The target is an HPt domain-containing protein from Bacteroidota.

Target sequence: MGYRYLNADWVAMMSQDDRELLQDLYNLFSEQCGRLTEFLAQIPKTPPIDSQAANALADLLHKTRGSASSLGIQHIPDAMRALEAEVRSGAAWDSVVSTLHALHSQLNEALGEFRNYIEAQAGR

Starting binder sequence: NKKKKKKKRKKIKRILKRLKKKAKKSDEKGRKIYLFLLETFYENYAKEDEELKEVFEELLKES

Predicted complex (target, then binder):
């Protein structure tokens, strides 16, 4: 049973079979990812984007990257760090939006893996 | 709104206390994992919330 994003060994060491902690951490991670989902639903698809929206996105990327990294999610945090840097440097909005949609899809897959890990632990 | 912020603050406080309790029961390697988690929680939640910042600082002093 392999995960694309989740480092199962990290999660096992961190949780120590504490299902309540895992569920609480999953819920917080899901909430953070949901803030990104809401941002995507509200942003204009075409330039120009104002600096307030760019700063809000950079902050969302920063916080989401930290949450994912601490929970053992691999690969996605590095891509989020790179996108955050591009947003802060004023990268073209169409490129940012395209990358953001891809990362959002990967985050949803990672959420599913985390949920599957929790369910597999409960079934044992 | 204030009610939603208060409920989330209470949940985060409970999680922080639980993480600290696990850190106290862990060997040195386990404590490093929990310190990393606590740092992430500080960055995401406590840095902008004075009440959570105080809770976080108190938990660090207890170790």
């Amino acid at each position: 049973m392999g995960y694309r994003y989740l480092n199962a060994d990290w999660v096992a060491m961190m949780s120590q079979d504490d299902r309540e902690l895992l569920q609480d951490l999953y819920n917080l991670f899901s909430e953070q990812c949901g803030r990104l989902t809401e941002f995507l639903a509200q942003i204009p698809k075409t330039p120009p984007i104002d600096s307030q929206a760019a700063n809000a996105l950079a902050d969302l990327l920063h916080k989401t990257r930290g949450s994912a990294s601490s929970l053992g999610i691999q690969h996605i945090p590095d891509a989020m760090r790179a996108l955050e840097a591009e947003v802060r440097s004023g990268a073209a909005w169409d490129s940012v939006v395209s990358t953001l949609h891809a990362l959002h899809s990967q985050l949803n897959e990672a959420l599913g893996e985390f949920r599957n890990y929790i369910e597999a632990q409960a079934g044992r | 709104n204030k009610k939603k912020k208060k409920k989330k603050r209470k949940k985060i406080k409970r999680i922080l206390k639980r993480l600290k309790k696990k850190a106290k029961k862990s060997d040195e390697k386990g404590r490093k994992i929990y310190l990393f988690l606590l740092e992430t929680f500080y960055e995401n939640y406590a840095k902008e919330d004075e009440e959570l910042k105080e809770v976080f600082e108190e938990l660090l002093k207890e170790s």

All structures here are computed, and every effect on binding is inferred from them rather than measured.

## Trial 1

The variant with p.Lys8Glu, p.Lys11Glu, p.Thr40Phe and p.Glu43Arg shows poorer predicted binding than the starting baseline. In binder helix 1, Glu8 turns a repulsion from target Arg35 into a salt bridge, but Glu11 sits near the like-charged target Glu31. In helix 2, Phe40 trades target Gly66 for Ser69, and Arg43 loses the hydrogen bond to target His62. The costs apparently outweigh the new bridge.

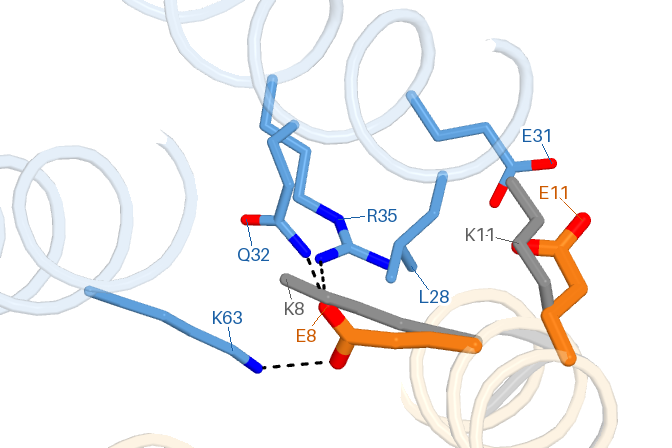
Replacements p.Lys8Glu and p.Lys11Glu near target Glu31 and Arg35, with old side chains in gray, new ones in orange and target residues in blue. Throughout, dashed lines are the polar contacts of just the one model drawn; the discussion ignores those that don't recur across predictions.

## Trial 2

Judged against the baseline, the p.Tyr45Trp variant's predicted hold is neither firmer nor looser. The larger ring in helix 2 packs against target Leu28, which tyrosine only grazes, but this earns no clear benefit. Tyr45 stays.

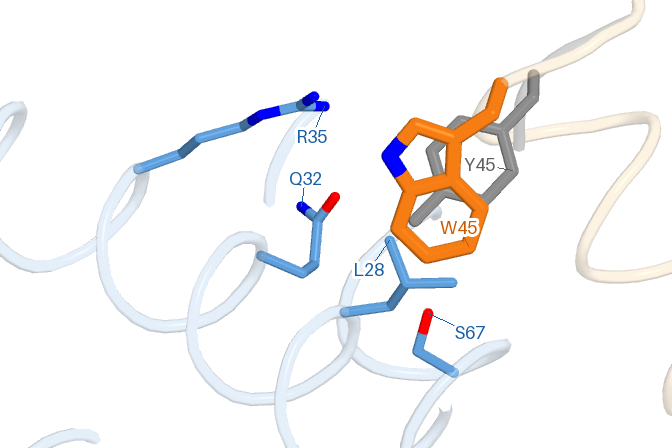
Replacement p.Tyr45Trp near target Leu28 and Ser67.

## Trial 3

The variant carrying p.Lys11Glu, p.Arg14Ala, p.Leu19Val and p.Ser26Lys, modelled with the target, is seemingly no different as a binder. Ala14 gives up a salt bridge to target Asp24, and loop residue Lys26 a hydrogen bond to target Gln16. Val19 still meets target Leu21. The lost polar links appear dispensable, and the baseline stands.

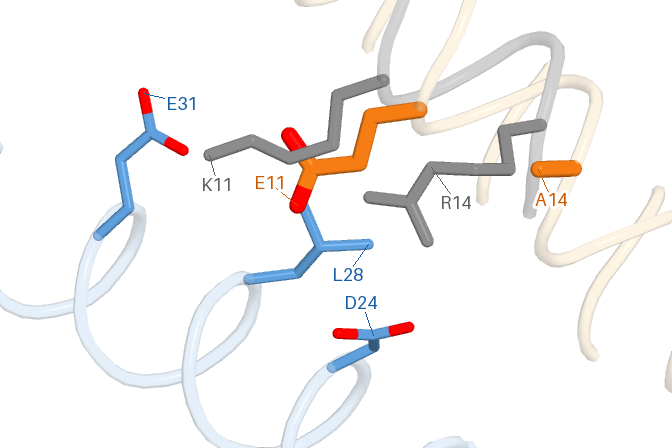
Replacements p.Lys11Glu and p.Arg14Ala near target Asp24 and Glu31.

## Trial 4

Introduce p.Lys22Met, p.Glu43His, p.Asn44Glu and p.Tyr45Val, and predicted binding declines sharply. No reliable complex emerges, so new contacts are unknown. In the baseline, which is retained, Lys22 pairs with target Asp18, while Glu43 and Asn44 hydrogen-bond to target His62 and the Lys63 backbone. Disturbing these together may be too costly.

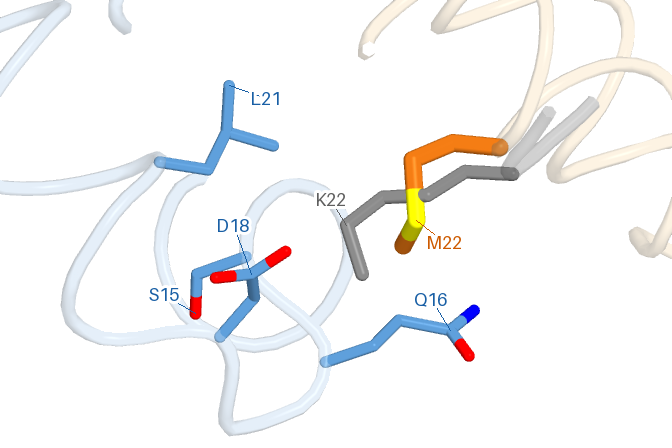
Replacement p.Lys22Met near target Asp18 and Leu21.

## Trial 5

By the model's reckoning, the p.Leu19Phe variant is a far stronger binder and becomes the baseline. Like leucine, this helix 1 ring rests on target Leu21, but binder Lys8, Lys11 and Ile12 now also reach target Leu28. The broader nonpolar side chain may seat the whole helix better against these leucines.

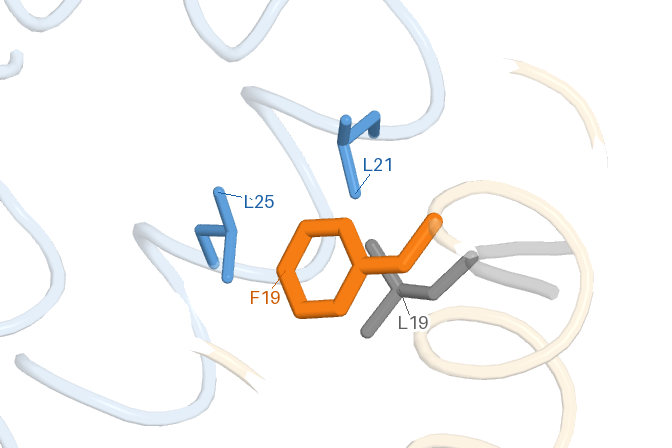
Replacement p.Leu19Phe beside target Leu21 and Leu25.

## Trial 6

The expected effect of p.Lys4Arg, p.Tyr34Phe, p.Phe41Trp and p.Tyr45Phe on affinity is detrimental. Trp41 keeps target Leu25 and Leu28 and extends to Ser67, Ser70 and Leu71, and Phe45 also gains contacts. Phe34, lacking a hydroxyl, loses hydrogen bonds to target Gln16 and the Met13 and Met14 backbone. Wider contact does not ensure a better fit, and the set is dropped.

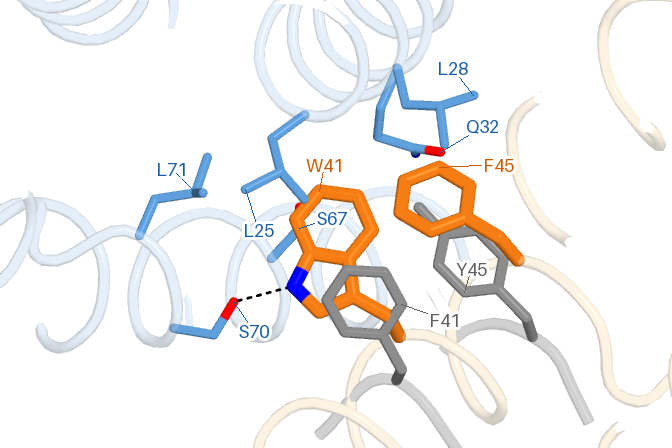
Replacements p.Phe41Trp and p.Tyr45Phe near target Leu25, Leu28 and Ser67.

## Trial 7

The variant with p.Lys8Glu, p.Lys11Arg, p.Ile15Met and p.Asn44Tyr shows poorer predicted binding and is set aside. Glu8 bridges to target Arg35 and Arg11 to target Asp24 and Glu31, while Tyr44 exchanges its hydrogen bond to the target Lys63 backbone for one to Arg65. However, binder positions 8, 11, 12 and 15 all leave target Leu28. Exposed charge pairs may be poor compensation for that packing.

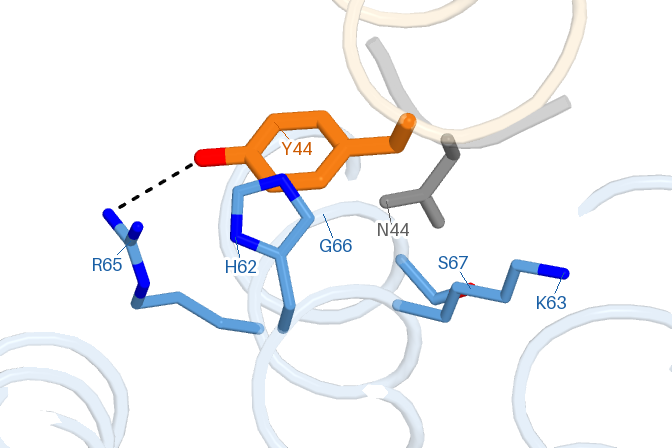
Replacement p.Asn44Tyr near target His62, Lys63 and Arg65.

## Trial 8

With p.Arg14Ile, p.Phe19Met, p.Ile33Pro and p.Phe36Met, the computed hold on the target is about as firm as the baseline's, so nothing is adopted. Met19 touches target Met14 and Leu21, Pro33 keeps target Trp10, Met13 and Met14, and Met36 stays on target Trp10. These sites seem to accept varied nonpolar shapes. Binder Lys11 takes over the salt bridge to target Asp24.

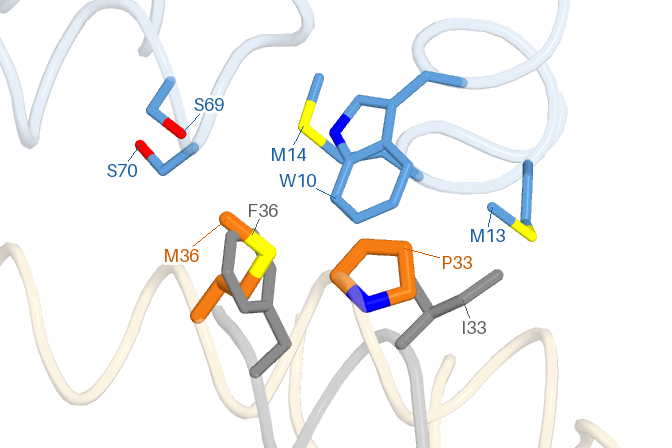
Replacements p.Ile33Pro and p.Phe36Met near target Trp10, Met13 and Met14.

## Trial 9

Modelled with the target, the variant bearing p.Lys8Ile, p.Ile12Val, p.Lys25Tyr and p.Tyr45Met is seemingly a much weaker binder. It finds no dependable placement and is discarded. Baseline Lys8 and Ile12 both lie against target Leu28, and shorter side chains might uncover it, though no single replacement can be blamed.

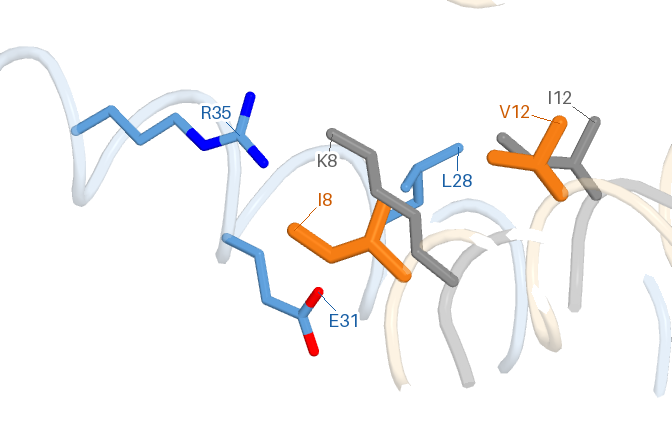
Replacements p.Lys8Ile and p.Ile12Val near target Leu28, Glu31 and Arg35.

## Trial 10

Introduce p.Lys11Ala, p.Ile15Val, p.Ile33Phe and p.Tyr34Met, and predicted binding improves, giving a new baseline. Ala11 keeps target Leu28 and Val15 keeps target Leu21 and Leu25, while both leave Asp24. In helix 2, Phe33 covers target Trp10 and Met13, and Met34 substitutes packing on target Met14 and Gln16 for tyrosine's hydrogen bonds. Binder Lys8 gains a salt bridge to target Glu31. Smaller side chains may let helix 1 settle better, but the credit belongs to the set.

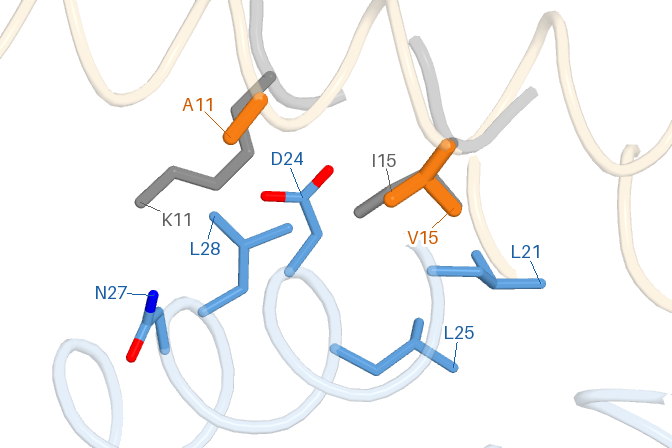
Replacements p.Lys11Ala and p.Ile15Val near target Leu21, Leu25 and Leu28.

## Trial 11

The model reckons the variant with p.Phe33Leu, p.Phe41Leu, p.Asn44Gln and p.Tyr45Phe a far weaker binder than the baseline, which stays. Leu33 keeps its predecessor's partners, but Leu41 no longer reaches target Leu25 and Leu28. Gln44 loses a hydrogen bond to the target Gly66 backbone, and Phe45 one to target Ser67. The lost nonpolar cover at position 41 is a plausible cause.

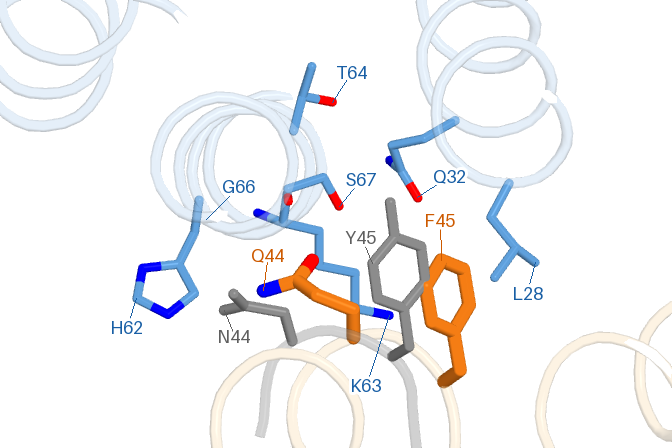
Replacements p.Asn44Gln and p.Tyr45Phe near target Leu28, Gly66 and Ser67.

## Trial 12

The expected effect of p.Lys8Glu, p.Arg14Ile, p.Phe41Met and p.Glu48Arg on affinity is strongly detrimental. No credible complex forms, and the set is rejected. The charge reversals at binder position 8 and loop position 48 remove the partners of target Glu31 and Lys63, and the ring over target Leu25 and Leu28 is also gone. Any of these could contribute.

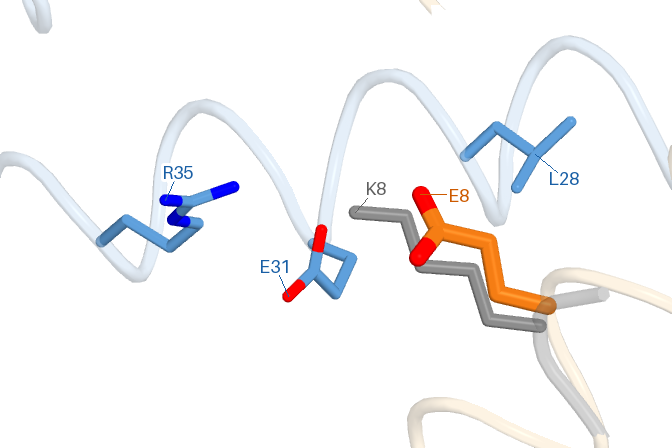
Replacement p.Lys8Glu, overlaid on the baseline complex, near target Glu31 and Arg35.

## Trial 13

The variant with p.Lys8Gln, p.Arg14Leu, p.Arg18Tyr and p.Lys22Gln shows much poorer predicted binding, without a trustworthy bound arrangement. In the baseline, which is kept, these helix 1 residues form salt bridges with target Glu31, Asp24 and Asp18. Position 14 has proved tolerant, but neutralizing the whole row probably removes too much attraction to this acidic surface.

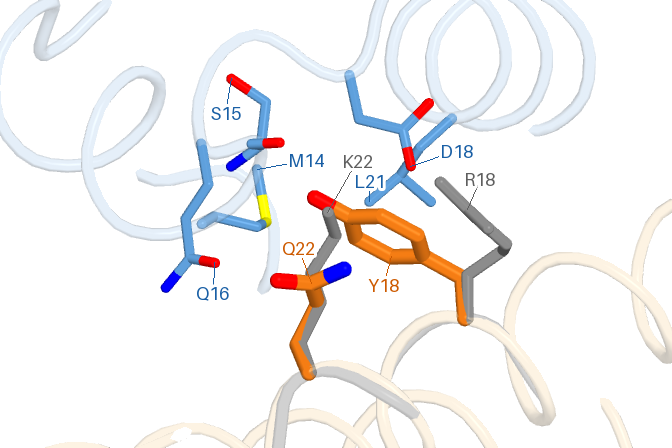
Replacements p.Arg18Tyr and p.Lys22Gln, overlaid on the baseline complex, near target Asp18 and Leu21.

## Trial 14

Judged against the baseline, the p.Glu54Lys variant's modelled hold is essentially unchanged. Neither residue at this helix 3 position makes lasting contact with the target, which probably explains why reversing the charge matters little. Glu54 stays.

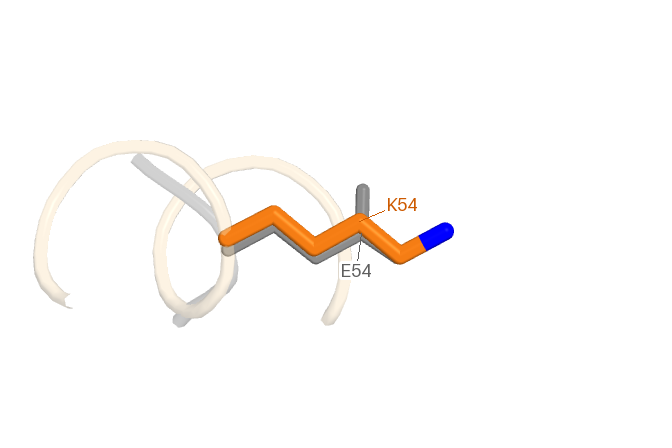
Replacement p.Glu54Lys, with no target residue close enough to draw.

## Trial 15

The variant carrying p.Lys8Leu, p.Leu37Gln, p.Tyr45Phe and p.Glu48Lys is seemingly a far weaker binder in the modelled complex and is not kept. Leu8 still touches target Leu28 and Glu31 but cannot form a salt bridge, and Lys48 loses the one to target Lys63. Phe45 drops the hydrogen bond to target Ser67. Gln37 sets a polar amide against target Met14, probably a poor match, and neighboring binder Phe36 leaves target Trp10.

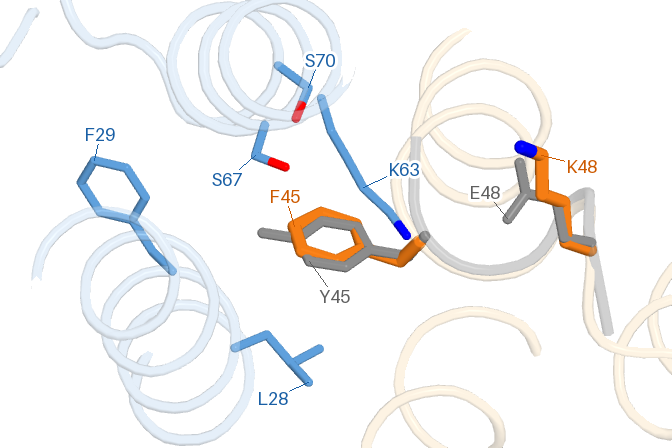
Replacements p.Tyr45Phe and p.Glu48Lys near target Leu28, Lys63 and Ser67.

## Trial 16

Introduce p.Leu16Met, p.Glu39Asn, p.Tyr45Phe and p.Glu50Pro, and the result is an improvement in predicted binding and a new baseline. Only Phe45 contacts the target steadily, packing against Leu28 and Ser67 without tyrosine's hydrogen bond. Binder Leu37 regains target Trp10. The contacts do not explain the gain, and Phe45 also appears in losing sets, so it cannot take the credit.

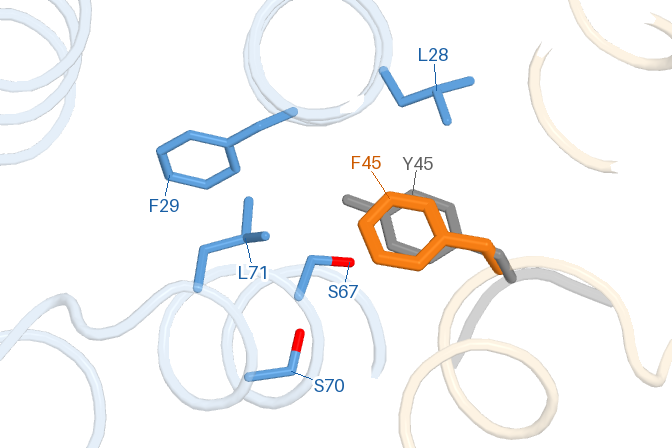
Replacement p.Tyr45Phe near target Leu28 and Ser67.

## Trial 17

By the model's reckoning, the p.Glu48Asp variant binds as well as the baseline. The shorter acid preserves the salt bridge to target Lys63, suggesting that charge matters more than reach in this loop. Glu48 stays.

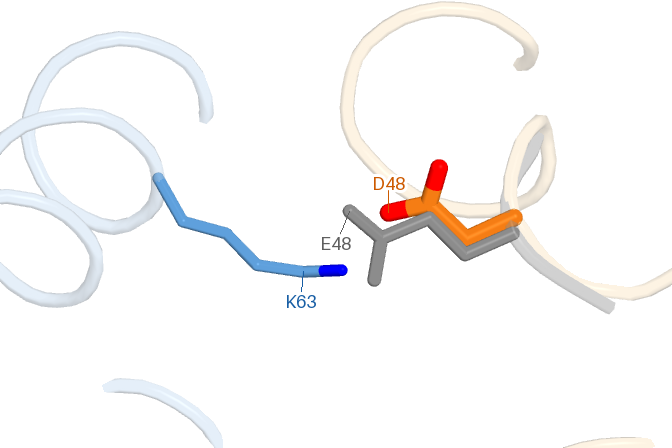
Replacement p.Glu48Asp beside target Lys63.

## What the target asks of a binder

The best design comes from trial 16 and retains the replacements of trials 5 and 10. It is predicted to bind far better than the start.

Final sequence: NKKKKKKKRKAIKRVMKRFKKKAKKSDEKGRKFMLFLLNTFYENFAKEDPELKEVFEELLKES

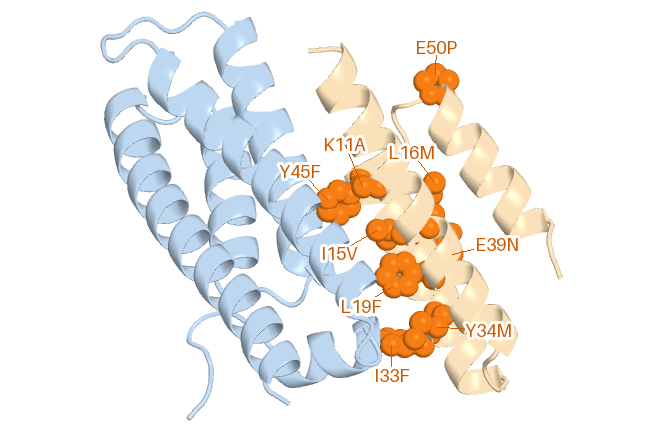
The final complex, with the target pale blue, the binder pale orange and side chains that differ from the start as orange spheres.

The predictions favor nonpolar cover for target Leu21, Leu25 and Leu28, supplied by binder Ala11, Ile12, Val15, Phe19, Phe41 and Phe45. Phe19 is the only replacement shown to help by itself. Binder Phe33, Phe36 and Leu37 cover the target's Trp10, Met13 and Met14 patch, where nonpolar character seems more important than exact shape.

Around these, the predictions favor positive side chains at binder positions 8, 18 and 22 for target Glu31, Asp18 and Glu20, an acid at 48 for target Lys63, and asparagine at 44 for the target backbone. They argue against neutralizing helix 1's basic row, reversing the charge at 48, making position 37 polar, or replacing Lys8, Phe41 or Asn44. Each of these warnings rests on combined replacements, so individual costs remain uncertain.